Interviewer: The target is a DUF4442 domain-containing protein: MSGPVNKLGKLVAKINSSSAPAFLREGALSTAFNAQVKMAGVAGIHVETLTEQKSVVSLKNSFRVQNHIGGVHACGMALLAESASGMVFGMNVRDSHLPLLKSMSMSYVKRAKGDLKAVATLTDAQRDEIAKSDKGEVLVNVVVTDSAGDSPVECEMRWVWVPKRK

The starting nanobody, numbered sequentially like the target, is: QVQLVESGGGLVQAGGSLRLSCAASGITISLYVRGWYRQAPGKERELVAGIRADGNRKYYADSVKGRFTISRDNAKNTVYLQMNSLKPEDTAVYYCAAVRFDTGLTIYWGQGTQVTVSS

Predicted structure:
Amino acid sequence: MSGPVNKLGKLVAKINSSSAPAFLREGALSTAFNAQVKMAGVAGIHVETLTEQKSVVSLKNSFRVQNHIGGVHACGMALLAESASGMVFGMNVRDSHLPLLKSMSMSYVKRAKGDLKAVATLTDAQRDEIAKSDKGEVLVNVVVTDSAGDSPVECEMRWVWVPKRK
Amino acid sequence: QVQLVESGGGLVQAGGSLRLSCAASGITISLYVRGWYRQAPGKERELVAGIRADGNRKYYADSVKGRFTISRDNAKNTVYLQMNSLKPEDTAVYYCAAVRFDTGLTIYWGQGTQVTVSS
């Protein structure tokens, strides 16, 4: 695979290539994202993995993100899924283009227990389309799991890329 | 300029305690992950504890879990390592670390403080 396609990818590649322990690398990835996306920073979004193909992102069930019964708020779960999908998508969008969330749907199918993790992926076909087409849209695959190993939400995260205006 | 200054090291008997401090200057506290490494003679430097900028996530090496506690005081731009129930194998030079994200992953080091645990 050729080198990074954007400024985000260059930064992430430097972090991923470091021999530093995982805690420090994950801390650096999380800080880089949360400095850009302030809402994610307020919620405490944590990045375990970020590559052009995959993101693994978590959200601790901390006081600041809790609903009235002590679980992660429904909007916190939406933020988690959106963040995971946007991260992996954003790794593939050229700097000449703007990534935008077109639509998001969430179905809350089970009461979430504890902390949450989201895994978002892009196929090679999707990545190729993003790199070649001047605009388009993609449904980013996202799976959210809770601390009990269950999937408390089903979601669809649809992202578009468009050329930046001059 | 990033500068990290460790203090609090010394000689202590096994079972004793020490508290290390790392004062930082030249960093924006919200942009850095902080940690403590240690290096025993002839060994590679190892991460023993880490703390995120927001304090929300912490790390401990298995060899120190339950005995060491990392904490931070944002007003003083200082992190601490409380080391309890010290063992001779904890003998090492302890280094404070700060990790910067905007140039990749750059680790800034203090000069180190010696901790010696006698049996």

Designer: All structures and binding outcomes here are computed predictions, not measurements.

Interviewer: The first design changes binder glycine 50 to leucine, lysine 58 to isoleucine and phenylalanine 101 to tyrosine. The first two, in CDR2, graze target Phe23; Phe101, in CDR3, rests on target Ala28, Thr31 and Ala32. Quick sanity check: gain, loss, or wash?

Designer: A large predicted loss, with no reliable binding pose. No single edit can be blamed, and the starting design remains the incumbent.

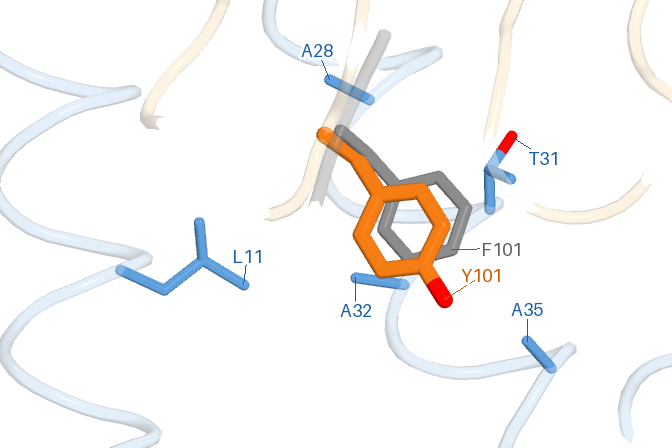
Phenylalanine 101 to tyrosine, with the old side chain gray, the new one orange, and target residues including Ala28, Thr31 and Ala32 blue. Here and below, any dashes link polar atoms that lie close in one sampled model; the description keeps to bonds found in a majority of the models.

Interviewer: Next come isoleucine 51 to glutamate, phenylalanine 101 to histidine and leucine 105 to arginine. Binder Ile51 brushes target Phe23, while CDR3's Leu105 nestles among target Ile15, Ser18, Ala20, Arg25 and Ala28, sharing the last with Phe101. Label this variant gain, loss, or neutral.

Designer: Loss, predicted to be severe, with no convincing pose. Polar side chains may suit this largely hydrophobic patch poorly.

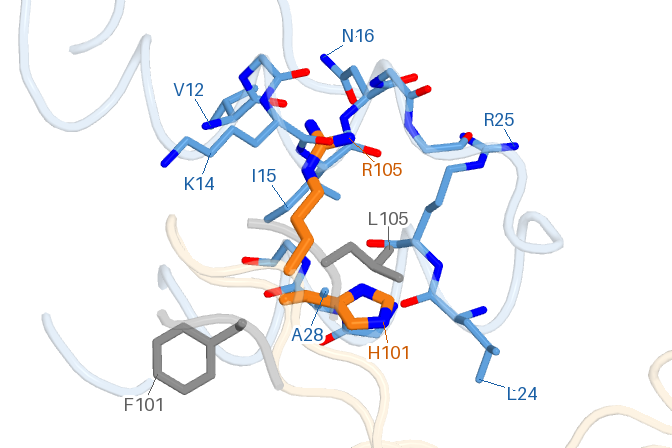
Phenylalanine 101 to histidine and leucine 105 to arginine, overlaid on the incumbent's pose near target Ile15, Arg25 and Ala28.

Interviewer: CDR3's Gly104 skims target Leu11, Lys14 and Ile15. Does glycine 104 to phenylalanine make a weaker binder?

Designer: Yes, far weaker in the prediction, with no dependable pose. A ring may not fit so near that helix.

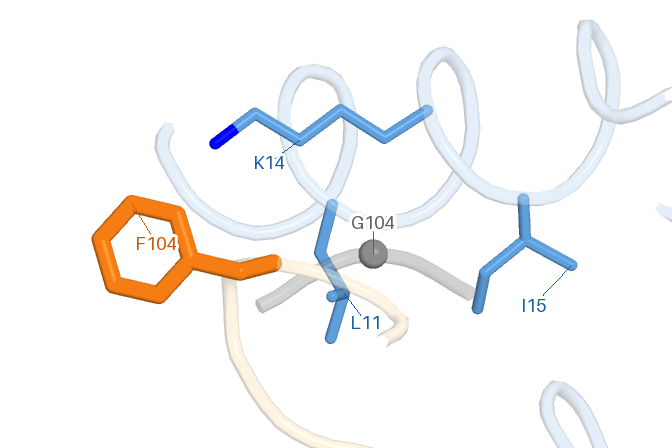
Glycine 104 to phenylalanine, overlaid on the incumbent's pose beside target Leu11, Lys14 and Ile15.

Interviewer: Consider asparagine 56 to serine, aspartate 102 to isoleucine and leucine 105 to threonine. Binder Asn56 makes a backbone hydrogen bond to target Lys60, Asp102 grazes target Leu11, and Leu105 covers the patch around target Ile15. Should this combination be avoided?

Designer: Yes, predicted binding drops sharply and the pose becomes uncertain. Threonine may be too short and polar for that patch, though its effect isn't isolated.

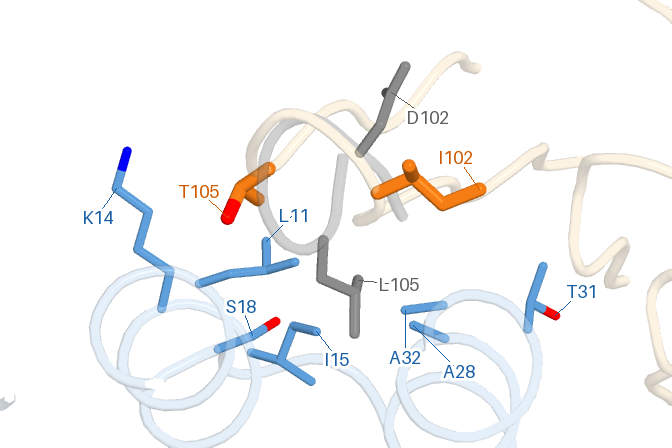
Leucine 105 to threonine and aspartate 102 to isoleucine, with target Leu11, Ile15 and Ala28.

Interviewer: Could glycine 50 to leucine alone, at the edge of target Phe23, give a tighter hold?

Designer: No, a much looser predicted hold, without a credible pose. This edit is damaging even without its earlier companions, perhaps because leucine has no room.

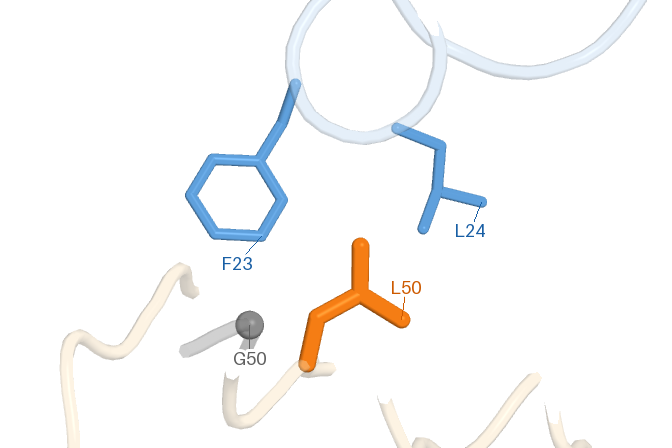
Glycine 50 to leucine, with target Phe23 and Leu24.

Interviewer: Now isoleucine 51 to valine, arginine 52 to isoleucine and arginine 57 to lysine, all in CDR2. Ile51 brushes target Phe23. Arg52 lies against target Phe23 and Gly27 and hydrogen-bonds to His46; Arg57 leans on that histidine and hydrogen-bonds to target Ser58. Gain, loss, or wash?

Designer: A large computed loss, with no trustworthy pose. Losing the arginines' hydrogen bonds could matter, but the edits can't be separated.

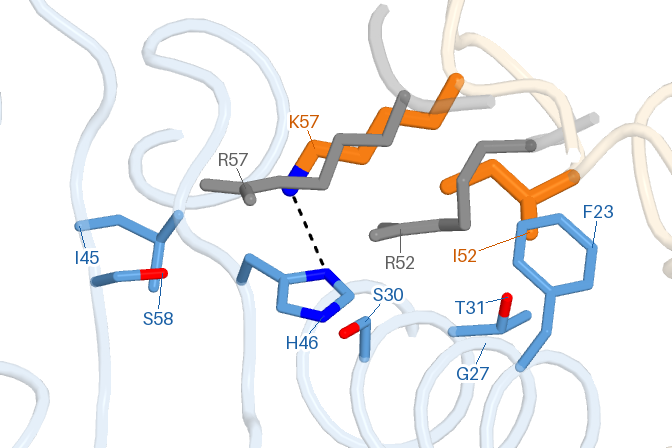
Arginine 52 to isoleucine and arginine 57 to lysine, with target Phe23, His46 and Ser58.

Interviewer: Take tyrosine 32 to glycine, arginine 52 to glutamine and aspartate 54 to serine. CDR1's Tyr32 has no lasting contact, Arg52 meets target Phe23, Gly27 and His46, and Asp54 just reaches target Arg64. How would you label this variant?

Designer: A predicted gain, making it the incumbent. Gln52 keeps target Phe23 and the His46 hydrogen bond, Gly32 grazes target Thr31, and Ser54 has no consistent partner. Framework Leu47 gains contact with target Leu24. The binder may seat better, but no edit earns individual credit.

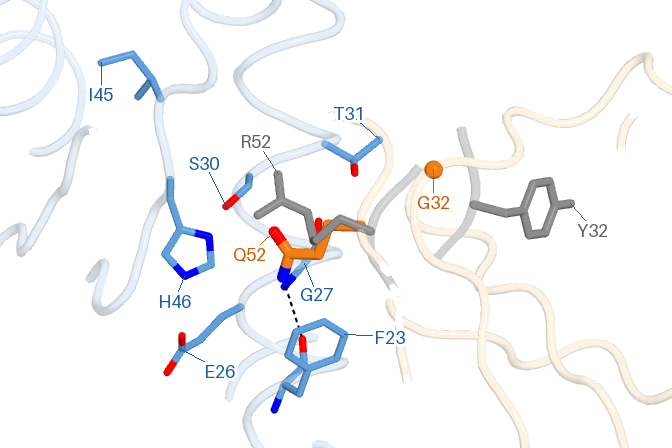
Arginine 52 to glutamine and tyrosine 32 to glycine, with target Phe23, Thr31 and His46.

Interviewer: Binder Phe101 now covers target Ala28, Thr31, Ala32 and Ala35. Does phenylalanine 101 to asparagine weaken binding?

Designer: Yes, it is modelled as weaker. Asn101 keeps only target Thr31, while binder Leu47 loses target Leu24 and binder Leu105 loses target Ser18. A small amide probably cannot cover this alanine-rich helix face as the ring does.

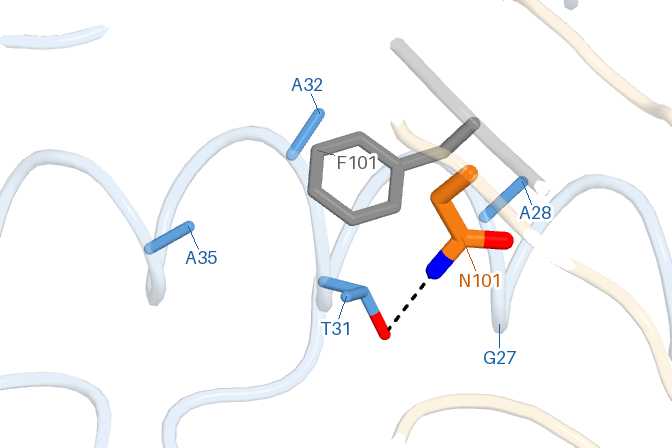
Phenylalanine 101 to asparagine, with target Ala28, Thr31, Ala32 and Ala35.

Interviewer: Binder Leu105 still meets target Ile15, Ser18, Ala20, Arg25 and Ala28. Should leucine 105 to phenylalanine be avoided?

Designer: Yes, expected binding drops. The ring reaches the same residues, so local contacts don't explain it. Binder Leu47 does lose target Leu24, possibly because the added bulk shifts the binder.

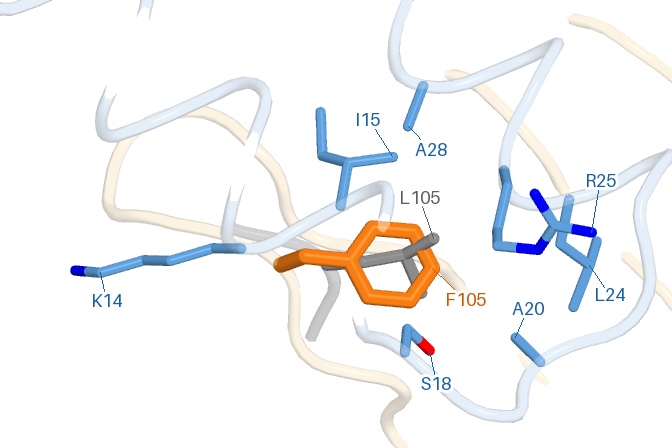
Leucine 105 to phenylalanine, with target Ile15, Ser18, Ala20 and Arg25.

Interviewer: Binder Gln52 touches target Phe23 and hydrogen-bonds to His46. Could glutamine 52 to isoleucine tighten the hold?

Designer: Yes, the predicted hold is tighter, and this becomes the incumbent. Ile52 gives up the hydrogen bond but sits against target Phe23 and Gly27. Binder Ser54 gains a hydrogen bond to target Asn34, though Leu105 loses target Ala28. A compact hydrophobic group plausibly suits that nonpolar surface, even though it featured in an earlier losing combination.

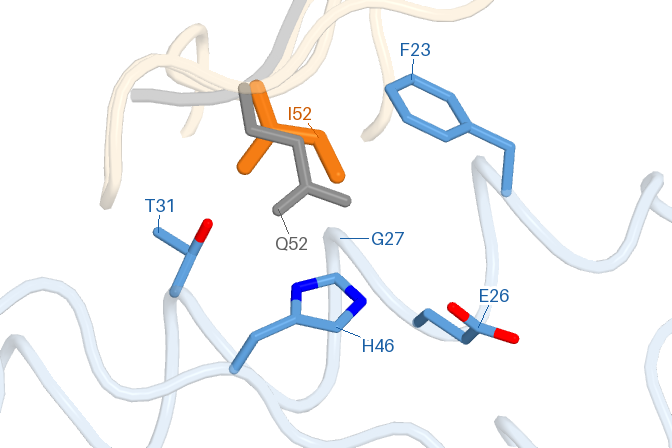
Glutamine 52 to isoleucine, with target Phe23, Gly27 and His46.

Interviewer: Next are isoleucine 51 to phenylalanine, isoleucine 52 to leucine and valine 99 to alanine. Both isoleucines touch target Phe23, Ile51 only lightly, and CDR3's Val99 rests on target Leu24. Gain, loss, or wash?

Designer: A large predicted loss. Positions 51 and 52 keep their contacts, but Ala99 and Leu47 lose target Leu24, and Leu105 loses target Ala20. Uncovering Leu24 is a plausible cause, though the alanine isn't tested alone.

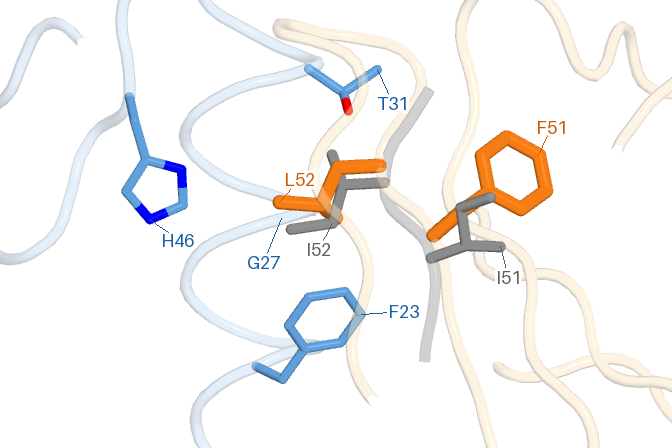
Isoleucine 52 to leucine and isoleucine 51 to phenylalanine, with target Phe23 and Gly27.

Interviewer: Now glycine 50 to asparagine, glycine 55 to alanine and phenylalanine 101 to leucine. Gly50 skims target Phe23, Gly55 skims target Gly44 and Lys60, and Phe101 covers target Ala28, Thr31 and Ala32. Gain, loss, or neutral?

Designer: A heavy modelled loss, with no reliable pose. That fits earlier hints that positions 50 and 101 resist change, without showing which edit matters.

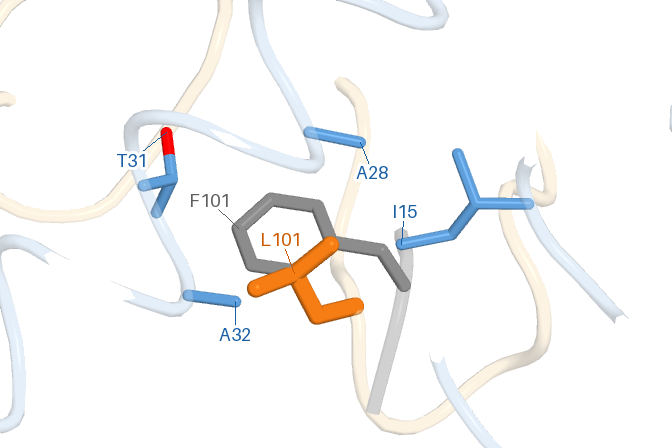
Phenylalanine 101 to leucine, with target Ala28, Thr31 and Ala32.

Interviewer: Binder Gly104 lightly touches target Leu11 and Lys14. Does glycine 104 to tyrosine make a weaker binder?

Designer: Yes, predicted to be much weaker, with no settled pose. As with phenylalanine, the ring may clash, or the loop may need glycine's flexibility.

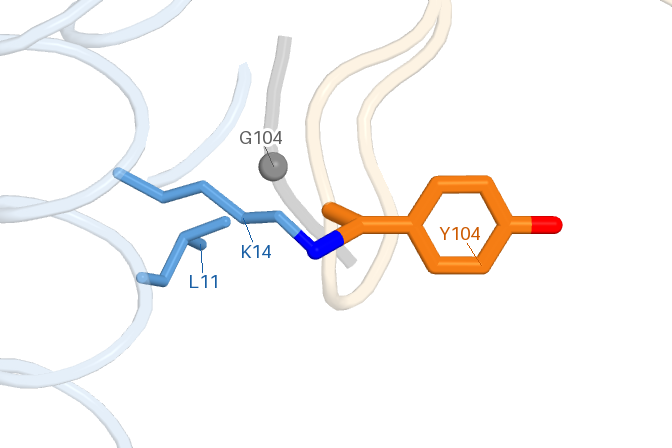
Glycine 104 to tyrosine, with target Leu11 and Lys14.

Interviewer: Binder Leu105 contacts target Ile15, Ser18, Ala20 and Arg25. Should leucine 105 to glycine be avoided?

Designer: Yes, computed binding falls steeply. Glycine only grazes target Ile15 and Ser18. Binder Ile107 picks up target Ala20, but binder Leu47, Arg57 and Phe101 lose target Leu24, Lys60 and Ala28, respectively. Leucine probably anchors the wider interface.

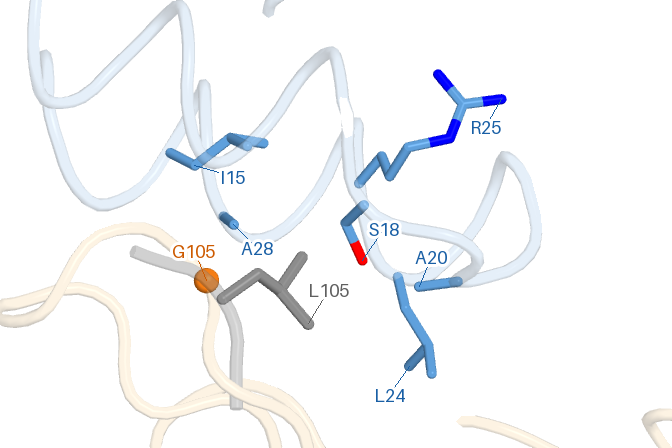
Leucine 105 to glycine, with target Ile15, Ser18, Ala20 and Arg25.

Interviewer: Binder Arg57 lies along target His46 and Lys60. Could arginine 57 to valine give a tighter hold?

Designer: No, a looser one is predicted. Valine trades both for target Phe23, probably lacking the reach to keep them.

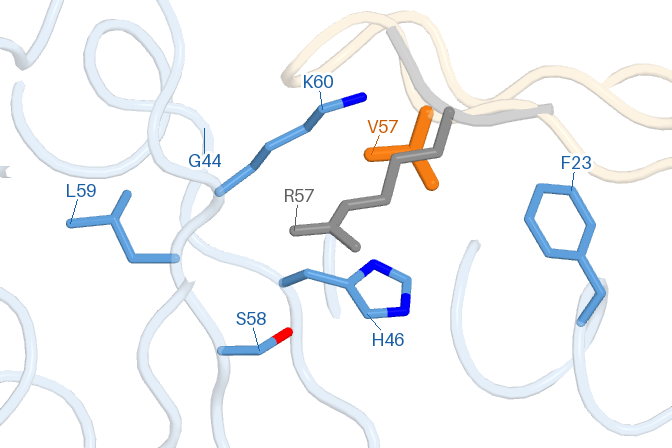
Arginine 57 to valine, with target Phe23, His46 and Lys60.

Interviewer: CDR2's Gly55 brushes target Gly44 and Lys60. Quick check on glycine 55 to asparagine: gain, loss, or wash?

Designer: A predicted gain, and the new incumbent. Asn55 settles against target Gly44 and hydrogen-bonds to His46 and the backbone of Ile45, so its amide likely satisfies polar groups along that strand. Binder Arg57 adds contact with target Phe23, though it also sits near the like charge of target Lys60.

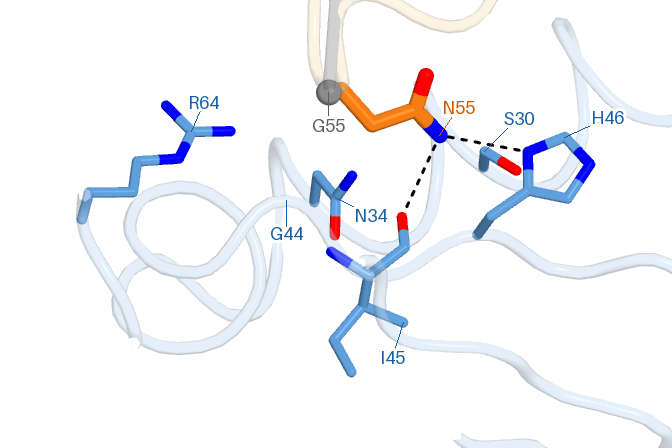
Glycine 55 to asparagine, with target Gly44, Ile45 and His46.

Interviewer: Which design is best overall?

Designer: That one, carrying tyrosine 32 to glycine, arginine 52 to isoleucine, aspartate 54 to serine and glycine 55 to asparagine. Its predicted binding is far better than the start's, with a confidently modelled interface. Its sequence is: QVQLVESGGGLVQAGGSLRLSCAASGITISLGVRGWYRQAPGKERELVAGIIASNNRKYYADSVKGRFTISRDNAKNTVYLQMNSLKPEDTAVYYCAAVRFDTGLTIYWGQGTQVTVSS

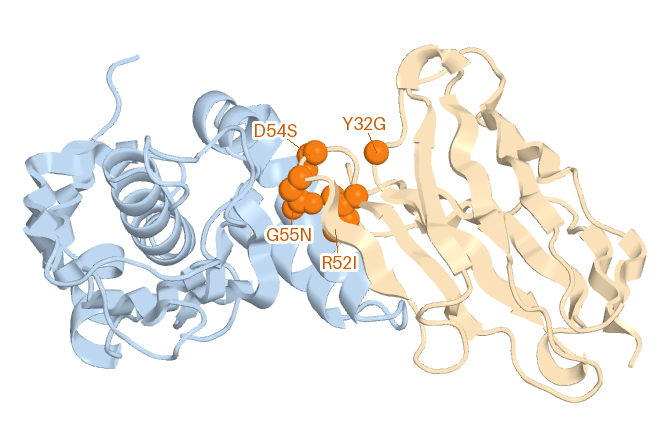
The final complex, with the target pale blue, the binder pale orange and side chains that differ from the start as orange spheres.

Interviewer: What does this target want from a binder?

Designer: The predictions favor hydrophobic cover over target Pro21, Phe23, Leu24 and Gly27, supplied by binder Val33, Tyr37, Leu47, Ile52, Tyr59 and Val99. In CDR3, they favor phenylalanine at 101 against the alanine-rich helix, and leucine at 105 over a larger ring or glycine.

In CDR2, they favor asparagine at 55 and a long arginine at 57 around target His46. Serine at 54 hydrogen-bonds to target Asn34, though its benefit, like that of glycine at 32, is never isolated. They argue against bulk at binder Gly50 and Gly104, a small polar residue at 101, and a short hydrophobic one at 57.